The target is PTS sugar transporter subunit IIA from a Verrucomicrobiota bacterium.

Target sequence: MINTKTLESLRTAAFVNPLAAGSEIEAIERLLEELKTNPLVANLTELKRTIFERQKVDPPFLPMGVAFPHARTDSVRGIVVVVGISPQPIPFSVGSAKLVLLIGVPKKAVAEYLELTSFLARHLRGEKVLDRLMGTTNIEQFLAAFAP

Starting binder sequence: MSLRERARRFYRAAMYDAARGSPGPFSREEVEELYAEFSASDDDDVRLYARQAYRLLMAEIEEAER

Computed backbone of the complex, before any changes:
Amino acid sequence: MINTKTLESLRTAAFVNPLAAGSEIEAIERLLEELKTNPLVANLTELKRTIFERQKVDPPFLPMGVAFPHARTDSVRGIVVVVGISPQPIPFSVGSAKLVLLIGVPKKAVAEYLELTSFLARHLRGEKVLDRLMGTTNIEQFLAAFAP
Amino acid sequence: MSLRERARRFYRAAMYDAARGSPGPFSREEVEELYAEFSASDDDDVRLYARQAYRLLMAEIEEAER
């Protein structure tokens, strides 16, 4: 699980807990701040613009409270991930989110994005997995919490 | 609706089924028909979305059939 090439982008993700935000816009902006110094981000302003545009068109959201604000854009040179956790659910247009995974996806990396999101969908359905994730304090603990 | 948008929605339905741990509204026959249609596309993205969706959807359908 944790050593696959498919999950490497999660292993290096920035991590924010608690994600202090009262709205979808605030949450996304806060998570983007974590990418200001990330060498894979060629154009943070363009990444932000494309993520907000993508949110307007059927954004993915899992019913247990997981949002995936993302964009396919060459403003990133590789997949970048920021994990945000909010025990106080944040209102998104499609539901209230406790876990927000902001993902920048180069246009050539769609397969890797799909493998990442399918992994998350399958592993977030485990009993109390989301509860375990809420208590994590870094990306290493976050990844370990998917273990049964 | 464009073929790419249809394939993206097929994948979203697959994510939903995987997160729920049970098959959704698509029958096995519908999944096979949609996958065959998408697999004929010359758009790499359409094929990628459909392949991942197929894997997830069929996993839930097969589990429910056991």

All structures and binding effects here are computed, not measured.

## Variant 1: Tyr16Trp

Tyr16, in the binder's first helix, only grazes the target's Phe61. Basically, Tyr16Trp leaves predicted binding about where it was. The larger ring lies against target loop residues Phe61, Leu62 and Pro63, but the extra contact brings no evident benefit. The starting design remains the running best.

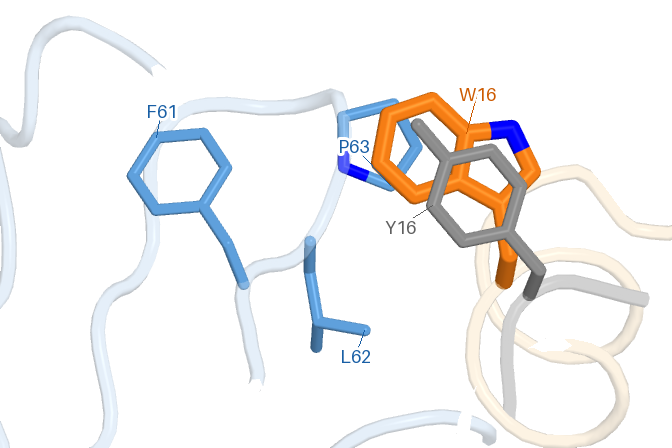
Tyr16Trp beside the target's Phe61, Leu62 and Pro63, with the old side chain gray, the new one orange and target residues blue. Each close-up shows one of several predicted models, with close polar atoms joined by dashes; the discussion ignores those that don't recur across predictions.

## Variant 2: Asp17Thr

The binder's Asp17, also in helix 1, makes no lasting contact with the target. Adding Asp17Thr should make binding tighter, and this variant becomes the running best. Threonine has no stable partner on the target either, so the contacts do not explain the gain.

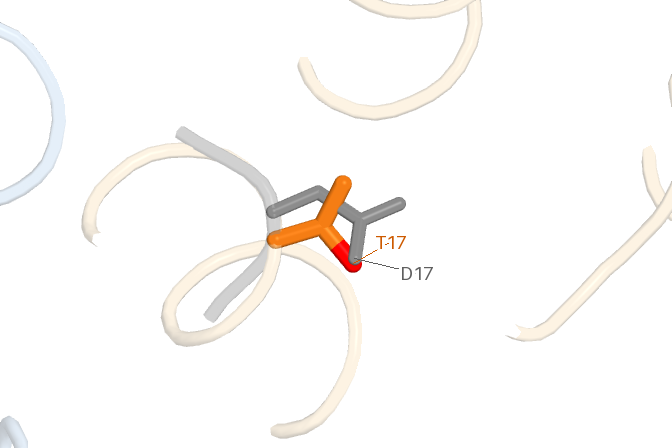
Asp17Thr, with no target residue near enough to draw.

## Variant 3: Arg4Glu

Arg4, early in binder helix 1, sits near a like charge, the target's Arg72. The predicted verdict on Arg4Glu is a gain, and it joins Asp17Thr in the running best. Glutamate forms a salt bridge with Arg72, while the binder's Tyr16 shifts from the target's Phe61 and Leu62 to Pro63. Parting the two arginines may help, though the bridge itself need not be the cause.

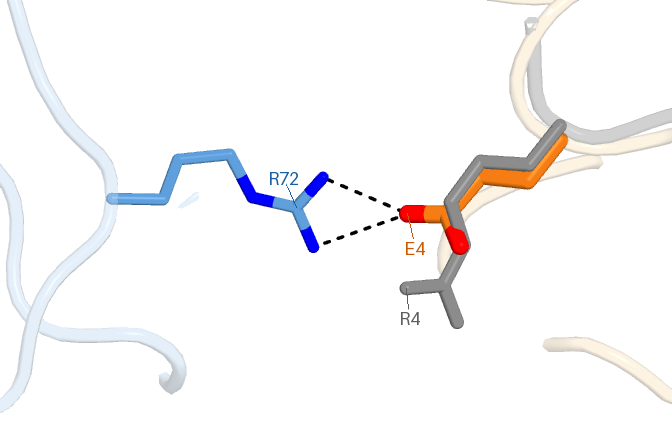
Arg4Glu and the target's Arg72.

## Variant 4: Tyr16Trp

In the running best, the binder's Tyr16 now rests on the target's Pro63. Swapping in tryptophan is predicted to leave an about equally good binder. It again spans Phe61, Leu62 and Pro63, suggesting that more aromatic surface on this loop adds little. Tyrosine stays.

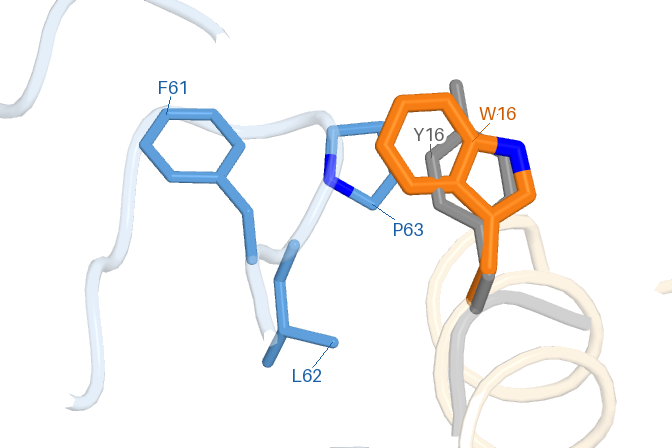
Tyr16Trp with the target's Phe61, Leu62 and Pro63.

## Variant 5: Glu60Trp

Glu60, in binder helix 3, forms a salt bridge with the target's Arg125. Basically, Glu60Trp pushes predicted binding sharply downward, and it is dropped. Tryptophan only brushes Arg125, so the likely cost is a charge pair lost with almost no packing in return.

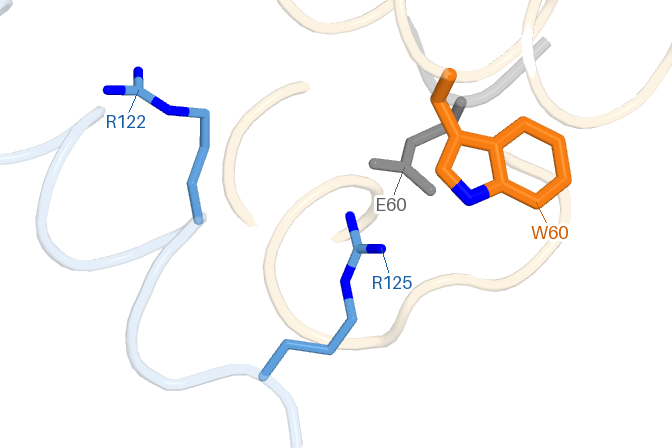
Glu60Trp near the target's Arg122 and Arg125.

## Variant 6: Tyr11Arg

Tyr11 in binder helix 1 lies against the target's Leu114 and hydrogen-bonds to Thr117 and the backbone of Leu114 and Ser118. Adding Tyr11Arg should make binding much weaker, so tyrosine stays. Arginine still touches Leu114 and hydrogen-bonds to all three residues, though no longer to the Ser118 backbone. A flexible, charged chain probably fits this target helix less well than a rigid ring with a hydroxyl.

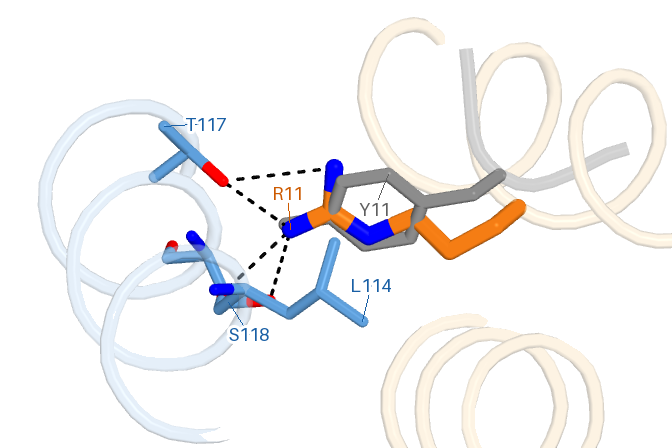
Tyr11Arg against the target's Leu114, Thr117 and Ser118.

## Variant 7: Asp45Trp

Asp45, in binder helix 3, makes a salt bridge with the target's Arg72. For Asp45Trp, the computed verdict is a large loss, and the mutation is discarded. Tryptophan lies against Arg72 and Val110, while the binder's Arg12 and Ala19 lose contact with the target's Pro60 and Pro63. The bulky double ring may disturb how the binder sits, with no new hydrogen bond of its own to compensate.

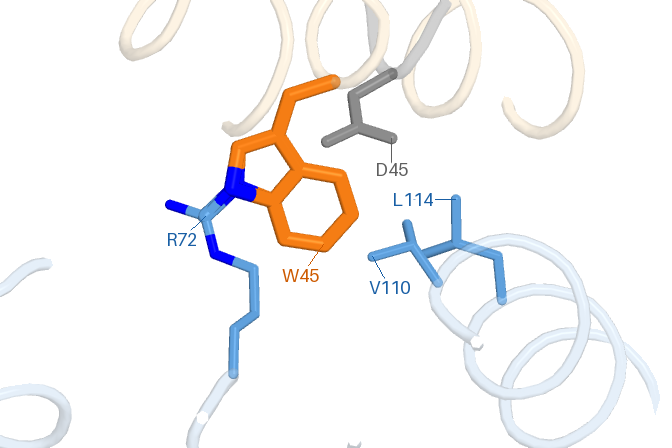
Asp45Trp among the target's Arg72, Val110 and Leu114.

## Variant 8: Gly21Ser

Gly21, in the loop after binder helix 1, makes only glancing contact with the target's Arg125. Swapping in serine is expected to leave a weaker binder, so glycine stays. Serine touches and hydrogen-bonds to Arg125, but the binder's Met15 and Ala18 lose their packing on the target's Ala121. The loop may need glycine's backbone freedom to seat the neighboring helix.

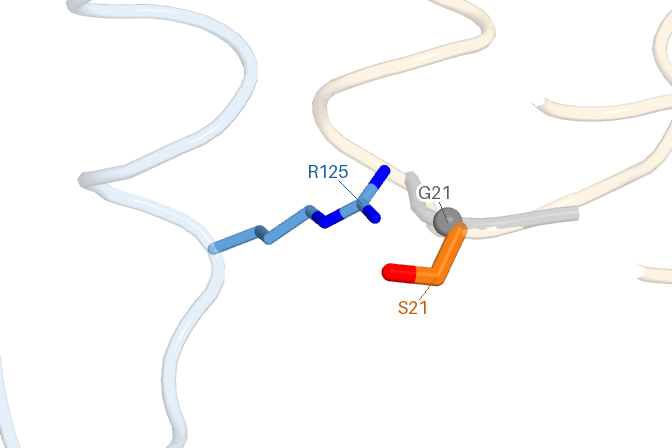
Gly21Ser beside the target's Arg125.

## Variant 9: Tyr11Leu

The binder's Tyr11 combines packing on the target's Leu114 with hydrogen bonds along the same helix. Basically, Tyr11Leu drives predicted binding far down, and it is not kept. Leucine retains the Leu114 contact but cannot hydrogen-bond through its side chain, so hydrophobic packing alone seems insufficient.

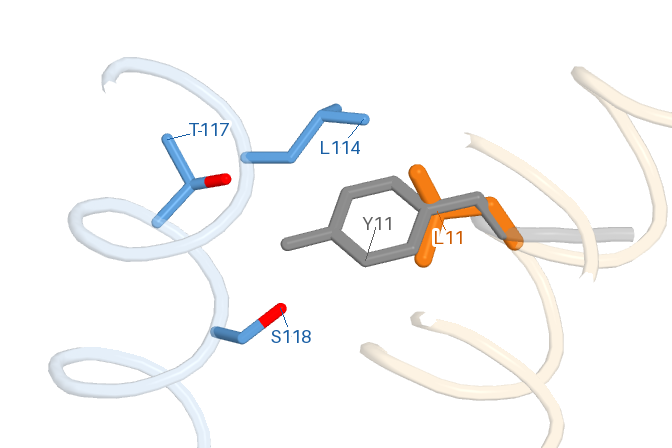
Tyr11Leu with the target's Leu114, Thr117 and Ser118.

## Variant 10: Leu56Phe

Leu56, in binder helix 3, nestles against the target's Ser118 and Arg122. Adding Leu56Phe should weaken binding greatly, and leucine stays. Phenylalanine touches the same pair, but the binder's Ala19 loses contact with the target's Pro63, Met64 and Ala121. The ring may be too large or too flat for this spot.

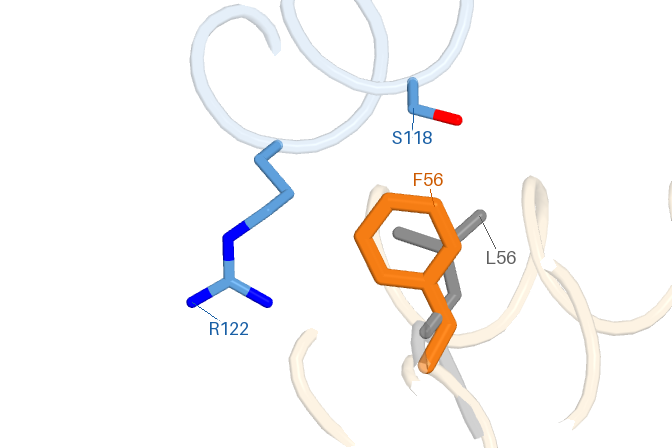
Leu56Phe against the target's Ser118 and Arg122.

## Variant 11: Tyr11His

The binder's Tyr11 reaches Leu114, Thr117 and Ser118 on the target. The predicted verdict on Tyr11His is a loss, though a milder one than with arginine or leucine, and tyrosine is retained. Histidine touches Leu114 and hydrogen-bonds to Ser118 but misses Thr117 and the backbone. A shorter polar ring apparently does only part of tyrosine's job.

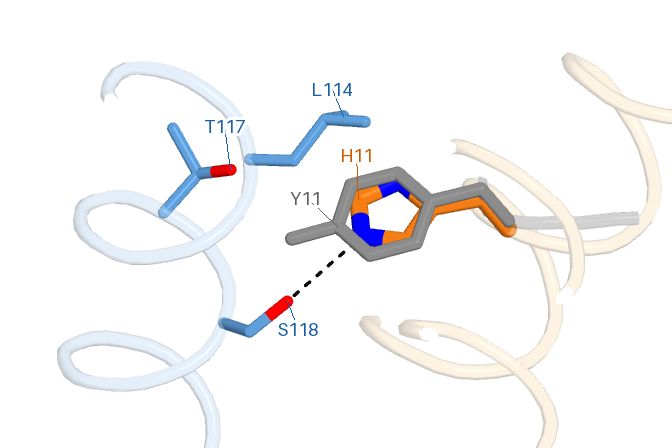
Tyr11His beside the target's Leu114, Thr117 and Ser118.

## Variant 12: Tyr16Arg

The binder's Tyr16 leans on the target's Pro63. Swapping in arginine should leave the binder about as good as before, and the running best is unchanged. Arginine merely skims Phe61 and Leu62. Since neither more nor less packing matters much, position 16 probably contributes little.

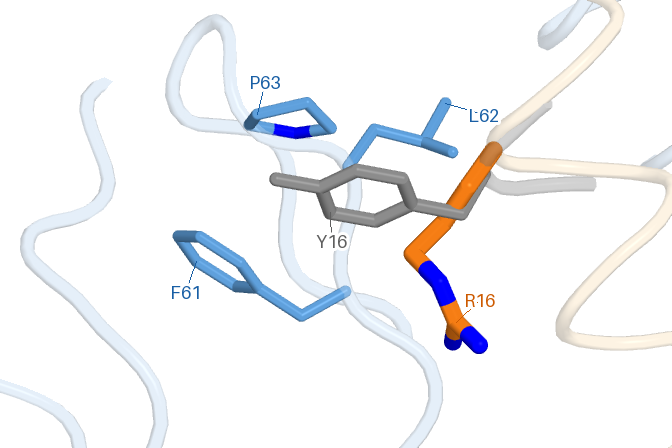
Tyr16Arg near the target's Phe61, Leu62 and Pro63.

## Variant 13: Leu56Pro

The binder's Leu56 meets the target's Ser118 and Arg122 from within a helix. Basically, Leu56Pro sends predicted binding steeply downward, and it is set aside. Proline makes no lasting target contact and, lacking a backbone amide hydrogen, may also distort helix 3.

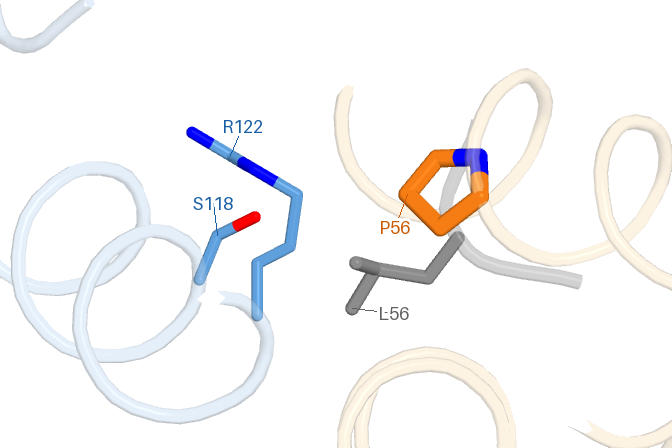
Leu56Pro opposite the target's Ser118 and Arg122.

## Variant 14: Leu56Tyr

Here tyrosine replaces the binder's Leu56 against the target's Ser118 and Arg122. Adding Leu56Tyr should make binding far weaker, so it is not carried forward. The ring touches both residues, but its hydroxyl gains no hydrogen bond to the target. As with phenylalanine, a poor shape match is the likely problem.

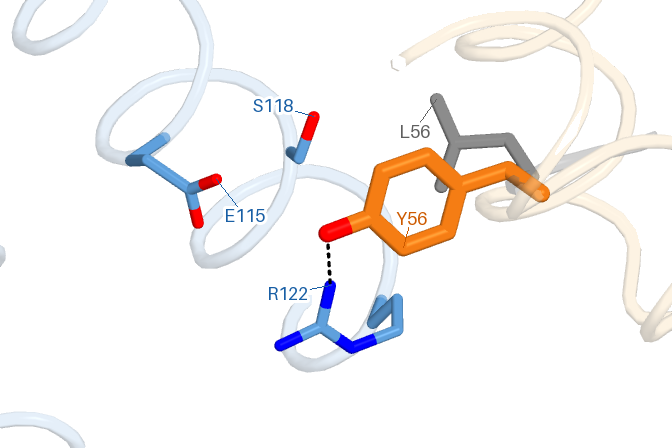
Leu56Tyr with the target's Glu115, Ser118 and Arg122.

## Variant 15: Leu56Ala

Leu56Ala trims the binder side chain that touches the target's Ser118 and Arg122 to a methyl group. The modelled verdict is a large loss, and leucine stays. Alanine holds neither contact. Because it suits helices well, the result suggests that leucine's packing matters in its own right.

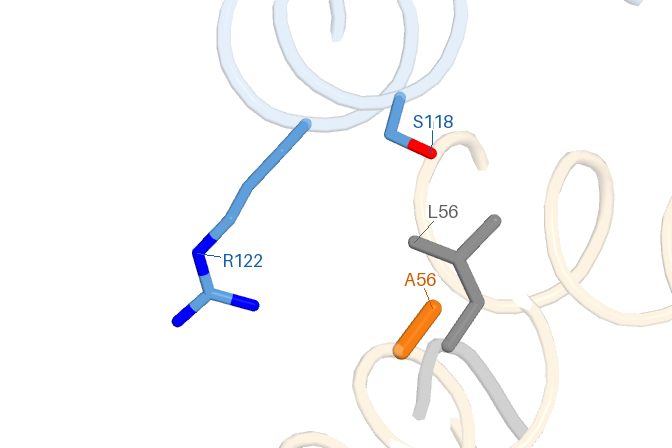
Leu56Ala across from the target's Ser118 and Arg122.

## Variant 16: Arg12Asn

Arg12, in binder helix 1, lies against the target's Asp58 and Pro60 and forms a salt bridge with Asp58. Swapping in asparagine is predicted to leave a stronger binder, and the mutation enters the running best. Asparagine keeps the Pro60 contact and hydrogen-bonds to both the side chain and backbone of Asp58. The short amide may fit this loop more closely, even though the binder's Arg9 also loses its salt bridge to Asp58.

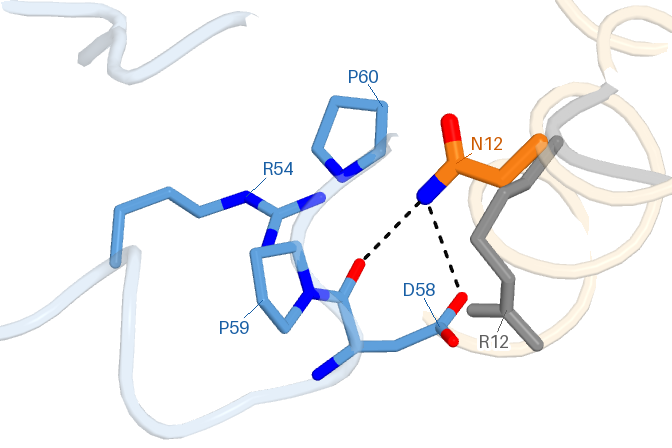
Arg12Asn beside the target's Arg54, Asp58, Pro59 and Pro60.

## Variant 17: Glu4Lys

The binder's Glu4 pairs with the target's Arg72. Basically, Glu4Lys moves predicted binding almost nowhere, and glutamate stays. Lysine puts a like charge near Arg72 again, while the binder's Arg9 regains its salt bridge with the target's Asp58. The Glu4 bridge thus looks dispensable here, and the earlier gain may have owed more to removing arginine specifically.

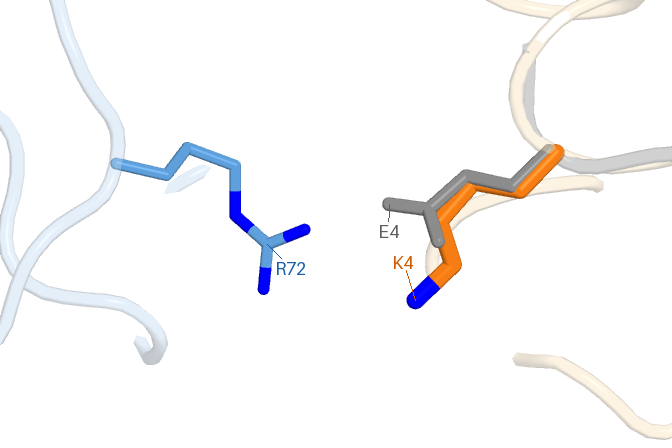
Glu4Lys and the target's Arg72.

## Variant 18: Asp45Tyr

The binder's Asp45 now touches the target's Val110 as well as pairing with Arg72. Adding Asp45Tyr should make little difference to binding, so aspartate remains. Tyrosine lies against both residues and hydrogen-bonds to the backbone of the target's Lys107, which may offset the lost salt bridge. Tryptophan made no such bond, but it was tried before Arg12Asn, so the comparison is imperfect.

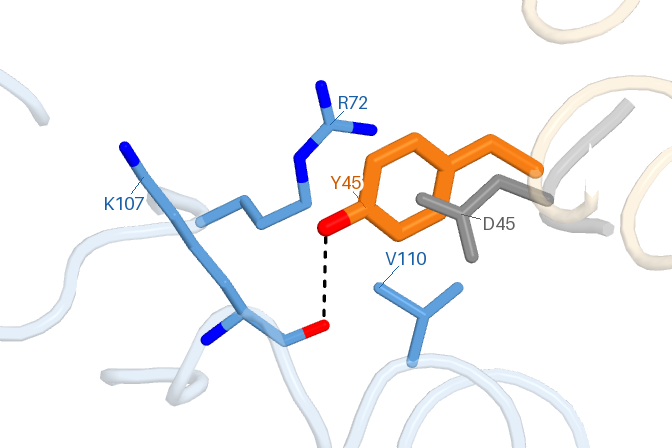
Asp45Tyr among the target's Arg72, Lys107 and Val110.

## What the predictions favor

The best design overall carries Arg4Glu, Arg12Asn and Asp17Thr. It is predicted to bind far better than the starting design, with a confidently modelled interface.

Final binder sequence: MSLEERARRFYNAAMYTAARGSPGPFSREEVEELYAEFSASDDDDVRLYARQAYRLLMAEIEEAER

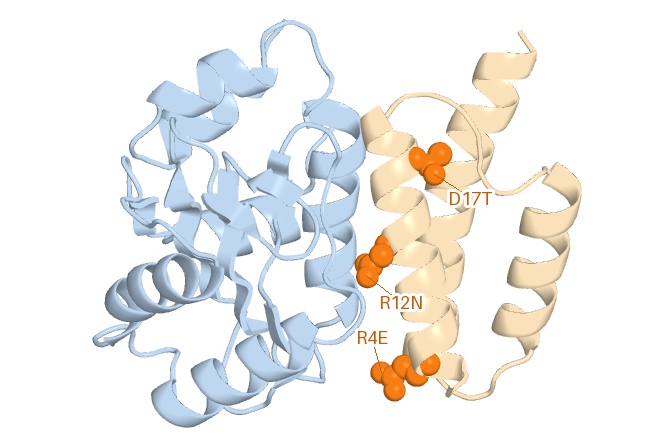
The final complex, with the target pale blue, the binder pale orange and side chains that differ from the start as orange spheres.

The predictions favor a close fit to the target helix that runs through Leu114, Thr117, Ser118 and Arg122. Binder position 11 wants tyrosine, whose ring packs while its hydroxyl hydrogen-bonds. Position 56 wants a medium, branched hydrophobic side chain: leucine far outperforms both smaller and aromatic replacements. Just beyond that helix, the target's Arg125 appears to want an acidic partner at position 60 and a glycine left at 21.

At the target's Asp58 and Pro60, a short hydrogen-bonding amide at binder position 12 is favored over arginine. Near the target's Arg72, glutamate or lysine serves at position 4, and aspartate or tyrosine at 45. Position 16 is tolerant, and threonine beats aspartate at 17 for reasons the contacts do not reveal. The binder's Met15, Ala18, Ala19, Tyr49 and Gln52 also line the interface but are untested.

The predictions argue against tryptophan at 45 or 60, any of the tested replacements at 11 or 56, and serine at 21. They also caution against valuing a mutation simply for adding contacts, since bulkier side chains here bring no predicted gain even when they touch more of the target.